The target is dynein light chain 1, cytoplasmic-like, from Gordionus sp. m RMFG-2023.

Target sequence: MKNFWRFFPQGKSKTESREVNLVAADMSDVMQRDAVHFAERAISEHELEKDIAMAIKKRMDVRHNPTWQCVVGKNFGSSISYTAMNFMYFYVGNDAILLFKS

Starting antibody Fv, numbered sequentially along each chain: VH: QVQLVQSGAEVKKPGASVKVSCKASGYTFSRSDISWVRQAPGQGIEWMGWILPTFGLTNYAQKVQGRVTMTTDRSTSTAYMDLRSLRSDDTAVYYCAREYAEFDPSGGSSYSLDVWGQGTTVTVSS VL: DVVMTQSPLSLPVTLGQPASISCRSSQSSSDEFLSHYLNWFQQRPGQSPRRLIYKASNRSSGVPDRFSGSGSGTDFTLKISRVEAEDVGFYYCMQTAQLPYTFGGGTKVEIK

Predicted starting complex, target first:
Amino acid sequence: MKNFWRFFPQGKSKTESREVNLVAADMSDVMQRDAVHFAERAISEHELEKDIAMAIKKRMDVRHNPTWQCVVGKNFGSSISYTAMNFMYFYVGNDAILLFKS
Amino acid sequence: QVQLVQSGAEVKKPGASVKVSCKASGYTFSRSDISWVRQAPGQGIEWMGWILPTFGLTNYAQKVQGRVTMTTDRSTSTAYMDLRSLRSDDTAVYYCAREYAEFDPSGGSSYSLDVWGQGTTVTVSS
Amino acid sequence: DVVMTQSPLSLPVTLGQPASISCRSSQSSSDEFLSHYLNWFQQRPGQSPRRLIYKASNRSSGVPDRFSGSGSGTDFTLKISRVEAEDVGFYYCMQTAQLPYTFGGGTKVEIK
């Protein structure tokens, strides 16, 4: 079953570096926990958004079966379809993380 | 130094509730899960559940599902475990433990209980 | 639930001699899967548990090198190369590969 997500960038309140804020999730608490930890680690290890996204995707593929897609950025719109129970959109500090299975 | 300090011993009657606190220090509270485990007298260790303070994400062991609620107060860096409808077989020492995510260069990851509280004895008797 | 079976349940050891504790998982899995999530804990008399080993073979900070962990698949071992008096207590393996987390039944180490 496929669900859809669409988001257009809006002003974001300033948060302390590394603060985690959920925007939306269709994902179990167990998977959300892993996603948060993987994201925090990836941001601590990498500077480039593409490398952060790759690190998150790879760990999700190992832990929760392939095939995950991950977008990391500060200001982007998105329109995607995703497999139910496999979607999360959250922030770590100012980094927006869009994580889903298509 | 990472440290977890738990509330004191409790004596309860069957049917009552108990709420154990676990105050964390020496690390960023919101970044790590807290697991709760218990150990009945002369018995092994039983895992009860974990909570990640971020968003209040939880997972409870089936044996206590429906009777347990785990919460946190990020302003005081304190985790709580509330166990309701107590029975005599809930008599145990209850521990909180920090669950730390370990990562290796190959992309492997694991969770482990690296720092433990001192324990809280809960006795349930009529 | 993954059942973790420890042996022996009781292990009397002479001071200065080696000790070996087995932990076997009811779940068959690859080395990369279960060994990533296999932990060992020590619980001295009257104390809370402390972590000795994580990821099957990695010693926690401050743990003496007389403690070592090994194993793969479903079979894991904790070894103490030379038992000291302070090593008396219970030892538990634990897996975090699947929820619920499960512990072995424990092994009591005592000096004979």
């Amino acid at each position: 079953m496929k669900n859809f997500w669409r988001f257009f960038p809006q002003g974001k309140s300033k948060t302390e570096s590394r603060e985690v804020n959920l925007v939306a999730a269709d994902m179990s608490d167990v998977m959300q926990r892993d996603a948060v930890h993987f994201a925090e680690r990836a941001i601590s290890e990498h500077e480039l958004e593409k490398d952060i996204a790759m690190a998150i995707k790879k760990r999700m593929d190992v832990r929760h079966n392939p095939t995950w897609q991950c977008v990391v950025g500060k200001n982007f719109g998105s329109s995607i379809s995703y497999t139910a129970m496999n979607f999360m959109y959250f922030y770590v500090g100012n980094d927006a993380i869009l994580l889903f299975k298509s | 130094q990472v440290q977890l300090v738990q509330s004191g011993a409790e004596v309860k009657k069957p049917g009552a509730s108990v709420k154990v606190s676990c105050k964390a220090s020496g690390y960023t509270f919101s970044r790590s899960d807290i697991s709760w485990v218990r150990q009945a007298p002369g018995q092994g260790i039983e895992w009860m559940g974990w909570i990640l303070p971020t968003f209040g994400l939880t997972n409870y062991a089936q044996k206590v599902q429906g009777r347990v609620t785990m919460t946190t107060d990020r302003s005081t860096s304190t985790a709580y475990m509330d166990l309701r409808s107590l029975r005599s077989d809930d008599t145990a020492v209850y521990y909180c433990a920090r669950e730390y995510a370990e990562f290796d260069p190959s992309g492997g990851s694991s969770y482990s209980l690296d720092v433990w509280g001192q324990g809280t004895t809960v006795t349930v008797s009529s | 639930d993954v059942v973790m079976t420890q042996s022996p349940l009781s292990l009397p050891v002479t001071l200065g001699q080696p000790a070996s504790i087995s932990c076997r998982s009811s779940q068959s899995s690859s080395d990369e899967f279960l060994s990533h999530y296999l932990n060992w804990f020590q619980q001295r008399p009257g104390q809370s548990p402390r972590r000795l080993i994580y990821k099957a073979s990695n010693r926690s900070s401050g743990v003496p090198d007389r403690f070592s962990g090994s194993g793969s698949g479903t079979d894991f071992t904790l070894k103490i190369s030379r038992v000291e008096a302070e090593d008396v207590g219970f030892y538990y393996c634990m897996q975090t590969a699947q929820l619920p987390y499960t512990f072995g039944g424990g092994t009591k180490v005592e000096i004979k």

All structures and outcomes here are computed predictions, and none has been checked by measurement.

## Variant 1

VH Phe103 packs against target Phe38, Arg41 and Arg59, and VL Leu99 against target Val30. Should mutating VH Phe103 to Ile and VL Leu99 to Thr make binding worse?

Result: Yes, it should bind worse than the starting design, which remains the incumbent. VH Ile103 adds contact with target His37 and a backbone hydrogen bond to Arg41. However, VL Thr99 and VH Asn59 lose their packing on target Val30, which may outweigh those additions.

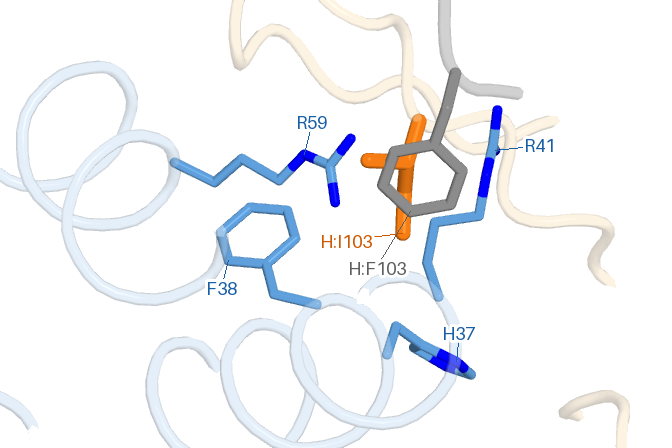
VH Phe103 to Ile is shown with the old side chain gray, the new one orange, and target His37, Phe38, Arg41 and Arg59 blue. Each close-up shows one of several predicted models, with close polar atoms joined by dashes; only those that persist from model to model count as bonds in the text.

## Variant 2

Say we mutate VH Leu57 to Tyr, VL Ser29 to Thr, VL Ser35 to Arg and VL Tyr37 to Arg. The leucine lies against target Asp29, Gln32 and Arg33, VL Tyr37 hydrogen-bonds to target Arg63, and neither serine makes lasting contact. Gain, loss or no real change?

Result: A large predicted loss, with no reliable placement on the target. Crowding at VH 57 or repulsion from target Arg63 could contribute.

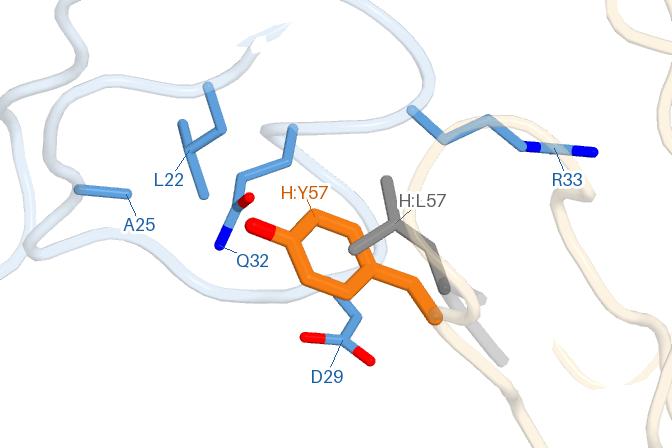
VH Leu57 to Tyr is overlaid on the earlier pose, near target Asp29, Gln32 and Arg33.

## Variant 3

Judge the VH mutations Phe55 to Ile, Phe103 to Ile, Pro105 to Asp and Ser109 to Ala. VH Phe55 covers target Val20, Asn21 and Leu22, and VH Phe103 meets target Phe38, Arg41 and Arg59. The serine grazes target Phe38 and Arg59, while the proline has no stable partner. Does binding drop?

Result: No, predicted binding climbs, and this becomes the incumbent. VH Ile103 again adds target His37 and the backbone bond to Arg41, while VH Ala109 settles against target Phe38. A better nonpolar fit here may offset VH Ile55 keeping only target Val20 and VH Asp105 approaching the like-charged target Glu45, though no mutation is tested alone.

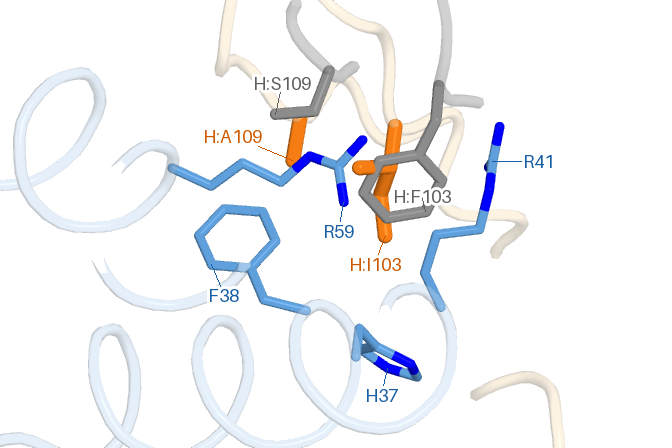
VH Phe103 to Ile and Ser109 to Ala appear beside target His37, Phe38, Arg41 and Arg59.

## Variant 4

VH Leu57 now touches target Asp29 and Gln32, and VH Ile103 spans target His37, Phe38, Arg41 and Arg59. With VH Leu57 to Tyr and Ile103 to Phe, is the variant stronger or weaker than the incumbent?

Result: Much weaker, by prediction. The tyrosine gains a hydrogen bond to target Gln32, but the phenylalanine gives up target His37 and the Arg41 backbone bond. This fits a preference for isoleucine at VH 103, although the tyrosine, also present in variant 2, may share the blame.

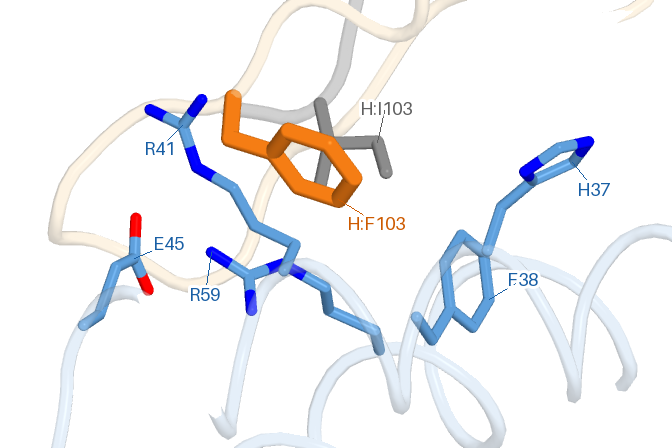
VH Ile103 to Phe is shown among target His37, Phe38, Arg41 and Arg59.

## Variant 5

In CDR-H2, VH Leu52 rests on target Arg33, VH Leu57 meets target Asp29 and Gln32, and VH Thr58 skims target Asp29. VH Tyr111 lies along target Arg33, Asp34 and His37, hydrogen-bonding to Asp34. Any penalty from VH Leu52 to Met, Leu57 to Met, Thr58 to Val and Tyr111 to His?

Result: Yes, a predicted penalty. Both methionines extend their contacts, and the histidine hydrogen-bonds to target Arg33 and Asp34. Its smaller ring no longer packs against target Asp34 or His37, a possible source of the loss.

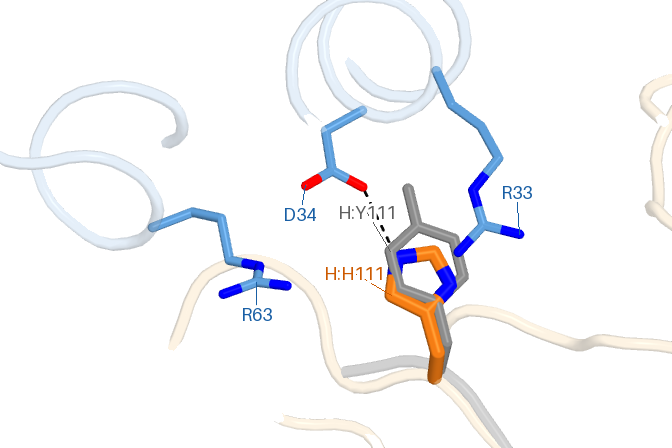
VH Tyr111 to His appears near target Arg33, Asp34 and Arg63, with the old binder overlaid on the new pose.

## Variant 6

VH Arg31 only brushes target His37, whereas VL Tyr101 hydrogen-bonds to target Arg33. Should VH Arg31 to Lys with VL Tyr101 to Leu bind worse than the incumbent?

Result: Yes, it is expected to bind worse. The lysine keeps its charge and stays peripheral. Leucine has no hydroxyl and loses the bond to target Arg33, making it the likelier cause.

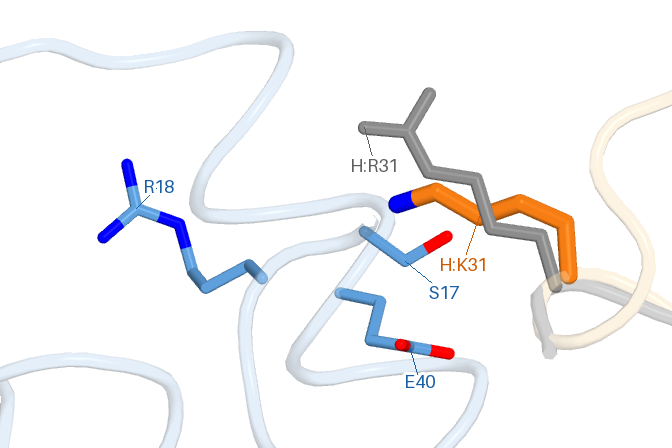
VH Arg31 to Lys is drawn with target Ser17, Arg18 and Glu40.

## Variant 7

Suppose we mutate VH Trp50 to Ala and Ser106 to Val. The tryptophan presses against target Asp29 and Arg33, and the serine scarcely reaches target Val62. Gain, loss or no real change?

Result: A large computed loss, with no dependable pose. Removing the broad indole ring probably leaves a gap beside target Arg33, though the valine's effect cannot be separated.

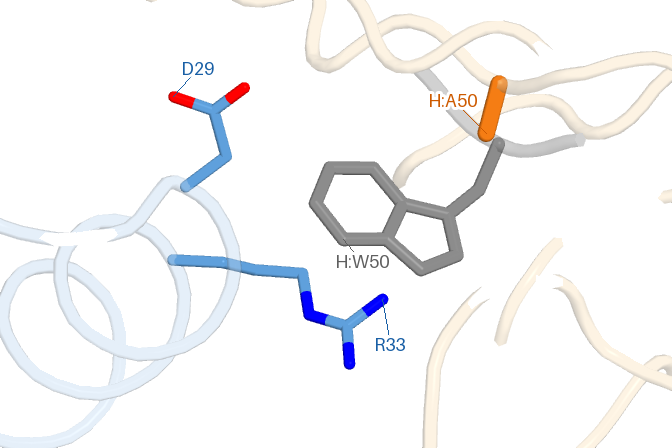
VH Trp50 to Ala is shown beside target Asp29 and Arg33.

## Variant 8

VH Asn59 hydrogen-bonds to target Asp29, and VH Glu99 forms a salt bridge with target Arg33. Judge VH Asn59 to Lys with Glu99 to His: does binding drop?

Result: Yes, predicted binding drops sharply. The lysine hardly touches target Asp29 despite their opposite charges. The histidine offers target Arg33 a hydrogen bond, probably a poor substitute for a negative charge.

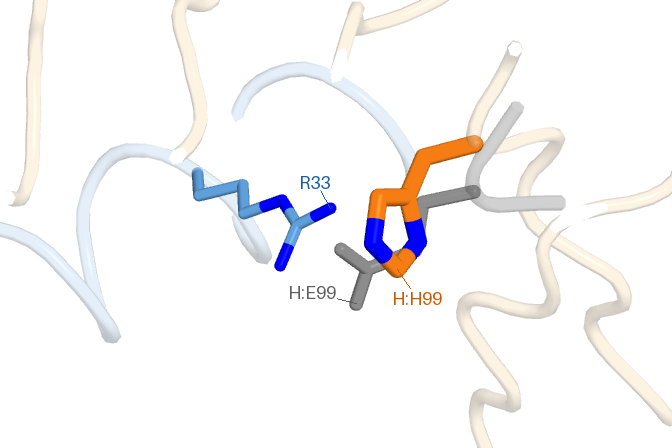
VH Glu99 to His is shown with target Arg33.

## Variant 9

Take VH Thr54 to Leu, Asp104 to Gln, Gly107 to Ile and Tyr111 to Lys. On the target, the threonine touches Val20, the aspartate makes a backbone hydrogen bond to Arg59, the glycine skims Arg59 and Val62, and the tyrosine covers Arg33, Asp34 and His37. Stronger or weaker?

Result: Much weaker in the prediction, and the pose is uncertain. One plausible cause is trading an aromatic ring for a positive charge beside target Arg33.

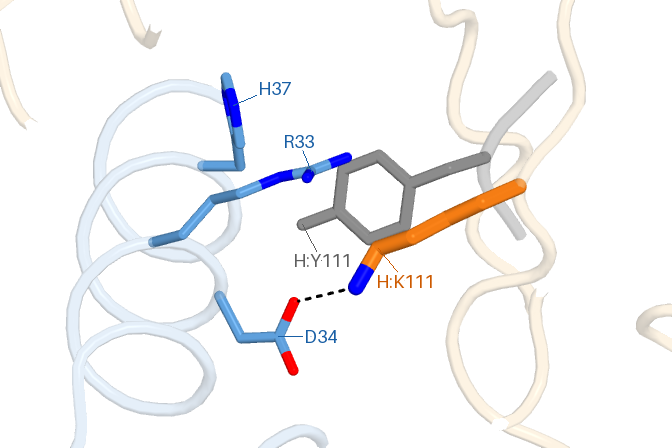
VH Tyr111 to Lys appears with target Arg33, Asp34 and His37.

## Variant 10

VH Leu52 and Tyr111 both flank target Arg33, and the tyrosine also engages target Asp34 and His37. Any penalty from VH Leu52 to Tyr and Tyr111 to Pro?

Result: Yes, a heavy predicted penalty. The new tyrosine reaches target Arg33, Val36 and His37, but the proline barely meets the target. The pose shifts and VH Asp33 loses its hydrogen bond to target His37, suggesting that a ring at VH 52 cannot replace the one at VH 111.

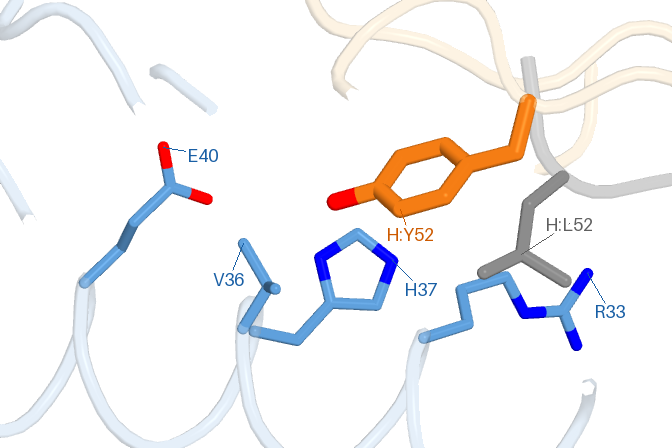
VH Leu52 to Tyr is drawn beside target Arg33, Val36, His37 and Glu40.

## Variant 11

VH Ile55 sits on target Val20 and VH Ala109 on target Phe38. VH Thr58 grazes target Asp29, and VL Ala97 has no regular contact. Should VH Ile55 to Val, Thr58 to Glu and Ala109 to Val, plus VL Ala97 to Phe, worsen binding?

Result: Yes, it should bind far worse. Both valines keep the earlier contacts, and VH Val109 also reaches target Arg63, which VL Tyr37 releases. Crowding there, or a negative charge near target Asp29, might be responsible.

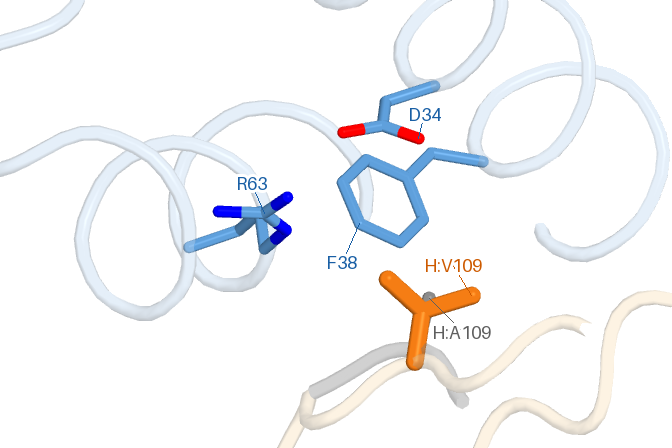
VH Ala109 to Val is shown with target Asp34, Phe38 and Arg63.

## Variant 12

Say we introduce VH Asp33 to Gln, Glu99 to Lys and Ala109 to Leu, plus VL Ala97 to Asp. Both original acids form salt bridges with target Arg33, VH Ala109 touches target Phe38, and VL Ala97 lacks a steady partner. Gain, loss or no real change?

Result: A large predicted loss, without a trustworthy pose. Target Arg33 loses both acidic partners and would face a lysine, so charge mismatch is a likely explanation.

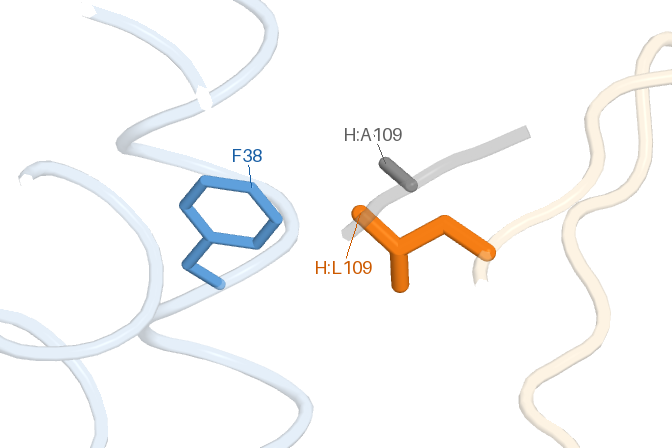
VH Ala109 to Leu is overlaid on the earlier pose beside target Phe38.

## Variant 13

Judge VH Ile55 to Ala, Leu57 to Gln, Asp104 to Asn and Gly107 to Thr. In order, the old residues touch target Val20, pack against Asp29 and Gln32, make a backbone bond to Arg59, and brush Arg59 and Val62. Does binding drop?

Result: Yes, modelled binding drops steeply. VH Gln57 hydrogen-bonds to target Gln32, and VH Asp105 gains a salt bridge to target Lys58. These apparently cannot repay the reduced packing on target Val20 and Asp29 and the lost bond to Arg59.

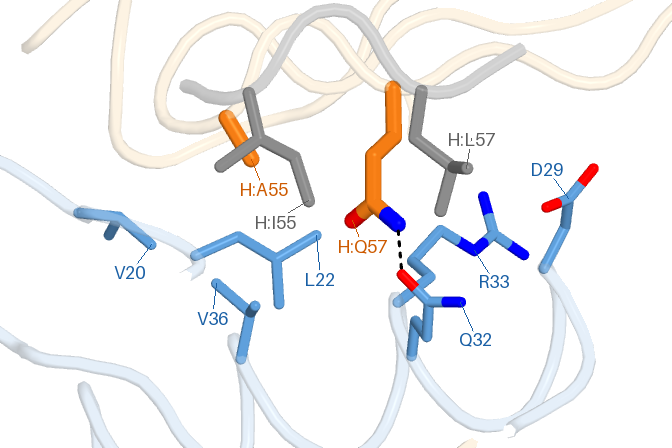
VH Leu57 to Gln and Ile55 to Ala appear near target Val20, Leu22, Asp29 and Gln32.

## Variant 14

VH Trp50 and VL Tyr101 both engage target Arg33, VH Thr54 meets target Val20, and VH Ala109 meets target Phe38. Is a variant with VH Trp50 to Asn, Thr54 to Val and Ala109 to Phe, plus VL Tyr101 to Gln, stronger or weaker?

Result: Weaker, as computed. The valine and phenylalanine preserve their positions' contacts, but the asparagine and glutamine scarcely reach target Arg33. Losing two aromatic neighbours of that arginine probably explains the decline.

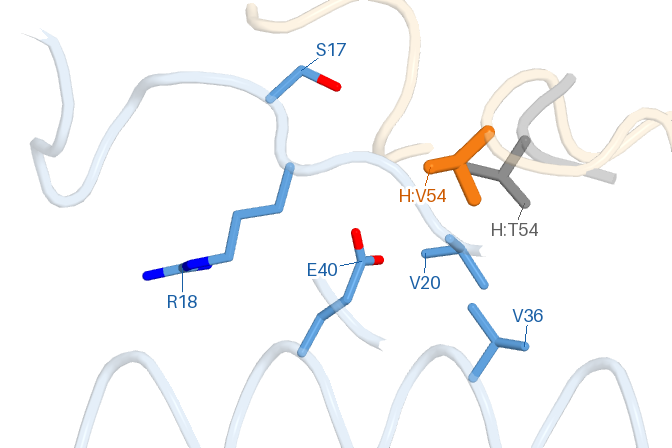
VH Thr54 to Val is drawn with target Arg18, Val20 and Val36.

## Variant 15

VH Gly56 makes no lasting target contact, and VH Gly107 lightly touches target Arg59 and Val62. Any penalty from VH Gly56 to Ser and Gly107 to Ile?

Result: None; the prediction is a bonus, and this becomes the incumbent. The serine still has no steady partner and the isoleucine only skims target Val62 and Arg63, so their contacts do not explain the gain. Replacing glycines may stiffen the loops, and elsewhere VH Asp33 gains packing on target Arg33 and His37. The same isoleucine appears in variant 9, whose loss therefore probably involves its other mutations.

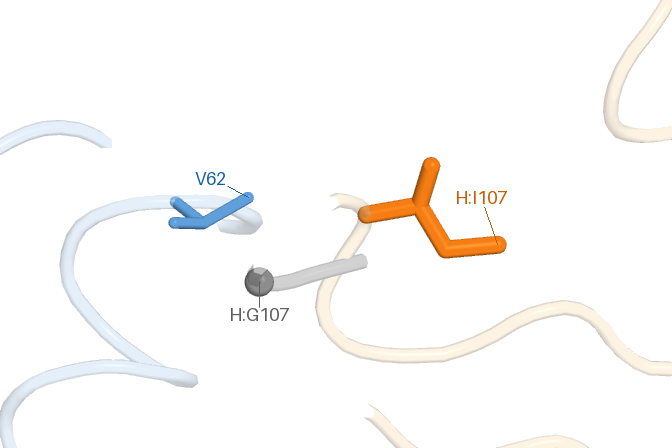
VH Gly107 to Ile appears near target Val62, with the old binder overlaid on the new pose.

## Variant 16

VH Leu52, Leu57 and Tyr111 all pack around target Arg33, and VL Tyr101 hydrogen-bonds to it. Should VH Leu52 to Ile, Leu57 to Ile and Tyr111 to Ser, plus VL Tyr101 to Leu, bind worse than the incumbent?

Result: Yes, far worse binding is predicted, and no convincing pose emerges. Removing both tyrosines likely opens the pocket around target Arg33, and the isoleucines' different branching may add strain.

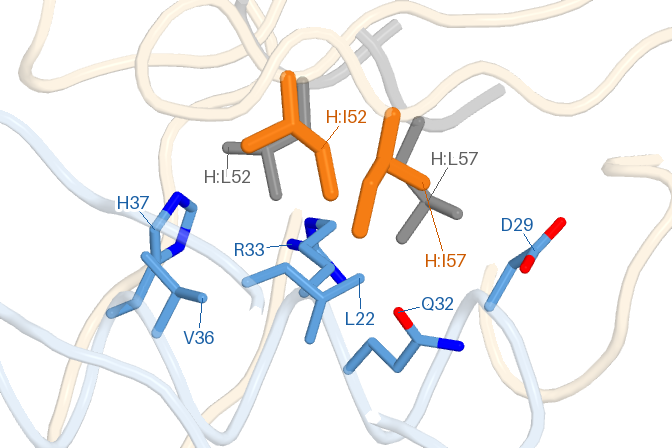
VH Leu57 to Ile and Leu52 to Ile are shown with target Asp29, Gln32, Arg33 and Val36.

## Variant 17

VH Ile55 now rests on target Val20 and Leu22, while VL Tyr37 only grazes target Arg63. Say we mutate VH Ile55 to Pro and VL Tyr37 to Gly. Gain, loss or no real change?

Result: No real change is predicted, so the incumbent stays. Proline's nonpolar ring keeps both contacts, and the tyrosine seems to contribute little in this design.

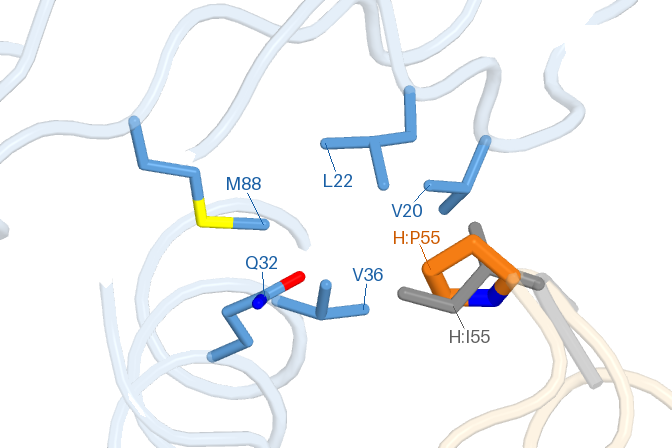
VH Ile55 to Pro is drawn near target Val20, Leu22 and Val36.

## The design carried forward

The best design is variant 15, predicted to bind far better than the start. It carries VH Phe55 to Ile, Phe103 to Ile, Pro105 to Asp and Ser109 to Ala from variant 3, plus VH Gly56 to Ser and Gly107 to Ile.

Final sequence: VH: QVQLVQSGAEVKKPGASVKVSCKASGYTFSRSDISWVRQAPGQGIEWMGWILPTISLTNYAQKVQGRVTMTTDRSTSTAYMDLRSLRSDDTAVYYCAREYAEIDDSIGASYSLDVWGQGTTVTVSS VL: DVVMTQSPLSLPVTLGQPASISCRSSQSSSDEFLSHYLNWFQQRPGQSPRRLIYKASNRSSGVPDRFSGSGSGTDFTLKISRVEAEDVGFYYCMQTAQLPYTFGGGTKVEIK

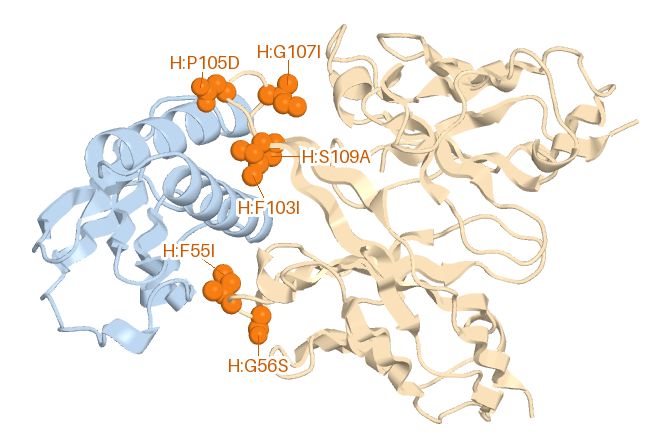
The whole final complex shows the target in pale blue and the binder in pale orange, with side chains that differ from the start as orange spheres.

## What this target wants

Above all, the predictions favor an acidic, aromatic pocket for target Arg33. VH Asp33 and Glu99 supply salt bridges, VH Trp50 and Tyr111 supply broad rings, VH Leu52 and Leu57 add aliphatic packing, and VL Tyr101 offers a hydrogen bond. Along the same helix, VH Asn59 hydrogen-bonds to target Asp29 and VH Tyr111 to target Asp34.

Around target Phe38, the favored combination is isoleucine at VH 103 and a small alanine at VH 109, with VH Asp105 pairing with target Arg59 nearby. Target Val20 and Leu22 suit a medium nonpolar side chain at VH 55, such as isoleucine or proline. Serine at VH 56 with isoleucine at VH 107 is favored despite little direct contact.

The predictions argue against removing the acids or rings around target Arg33, placing positive charge beside it, or trading close packing for an extra polar bond. Because every variant combines mutations, these preferences for individual positions remain inferences.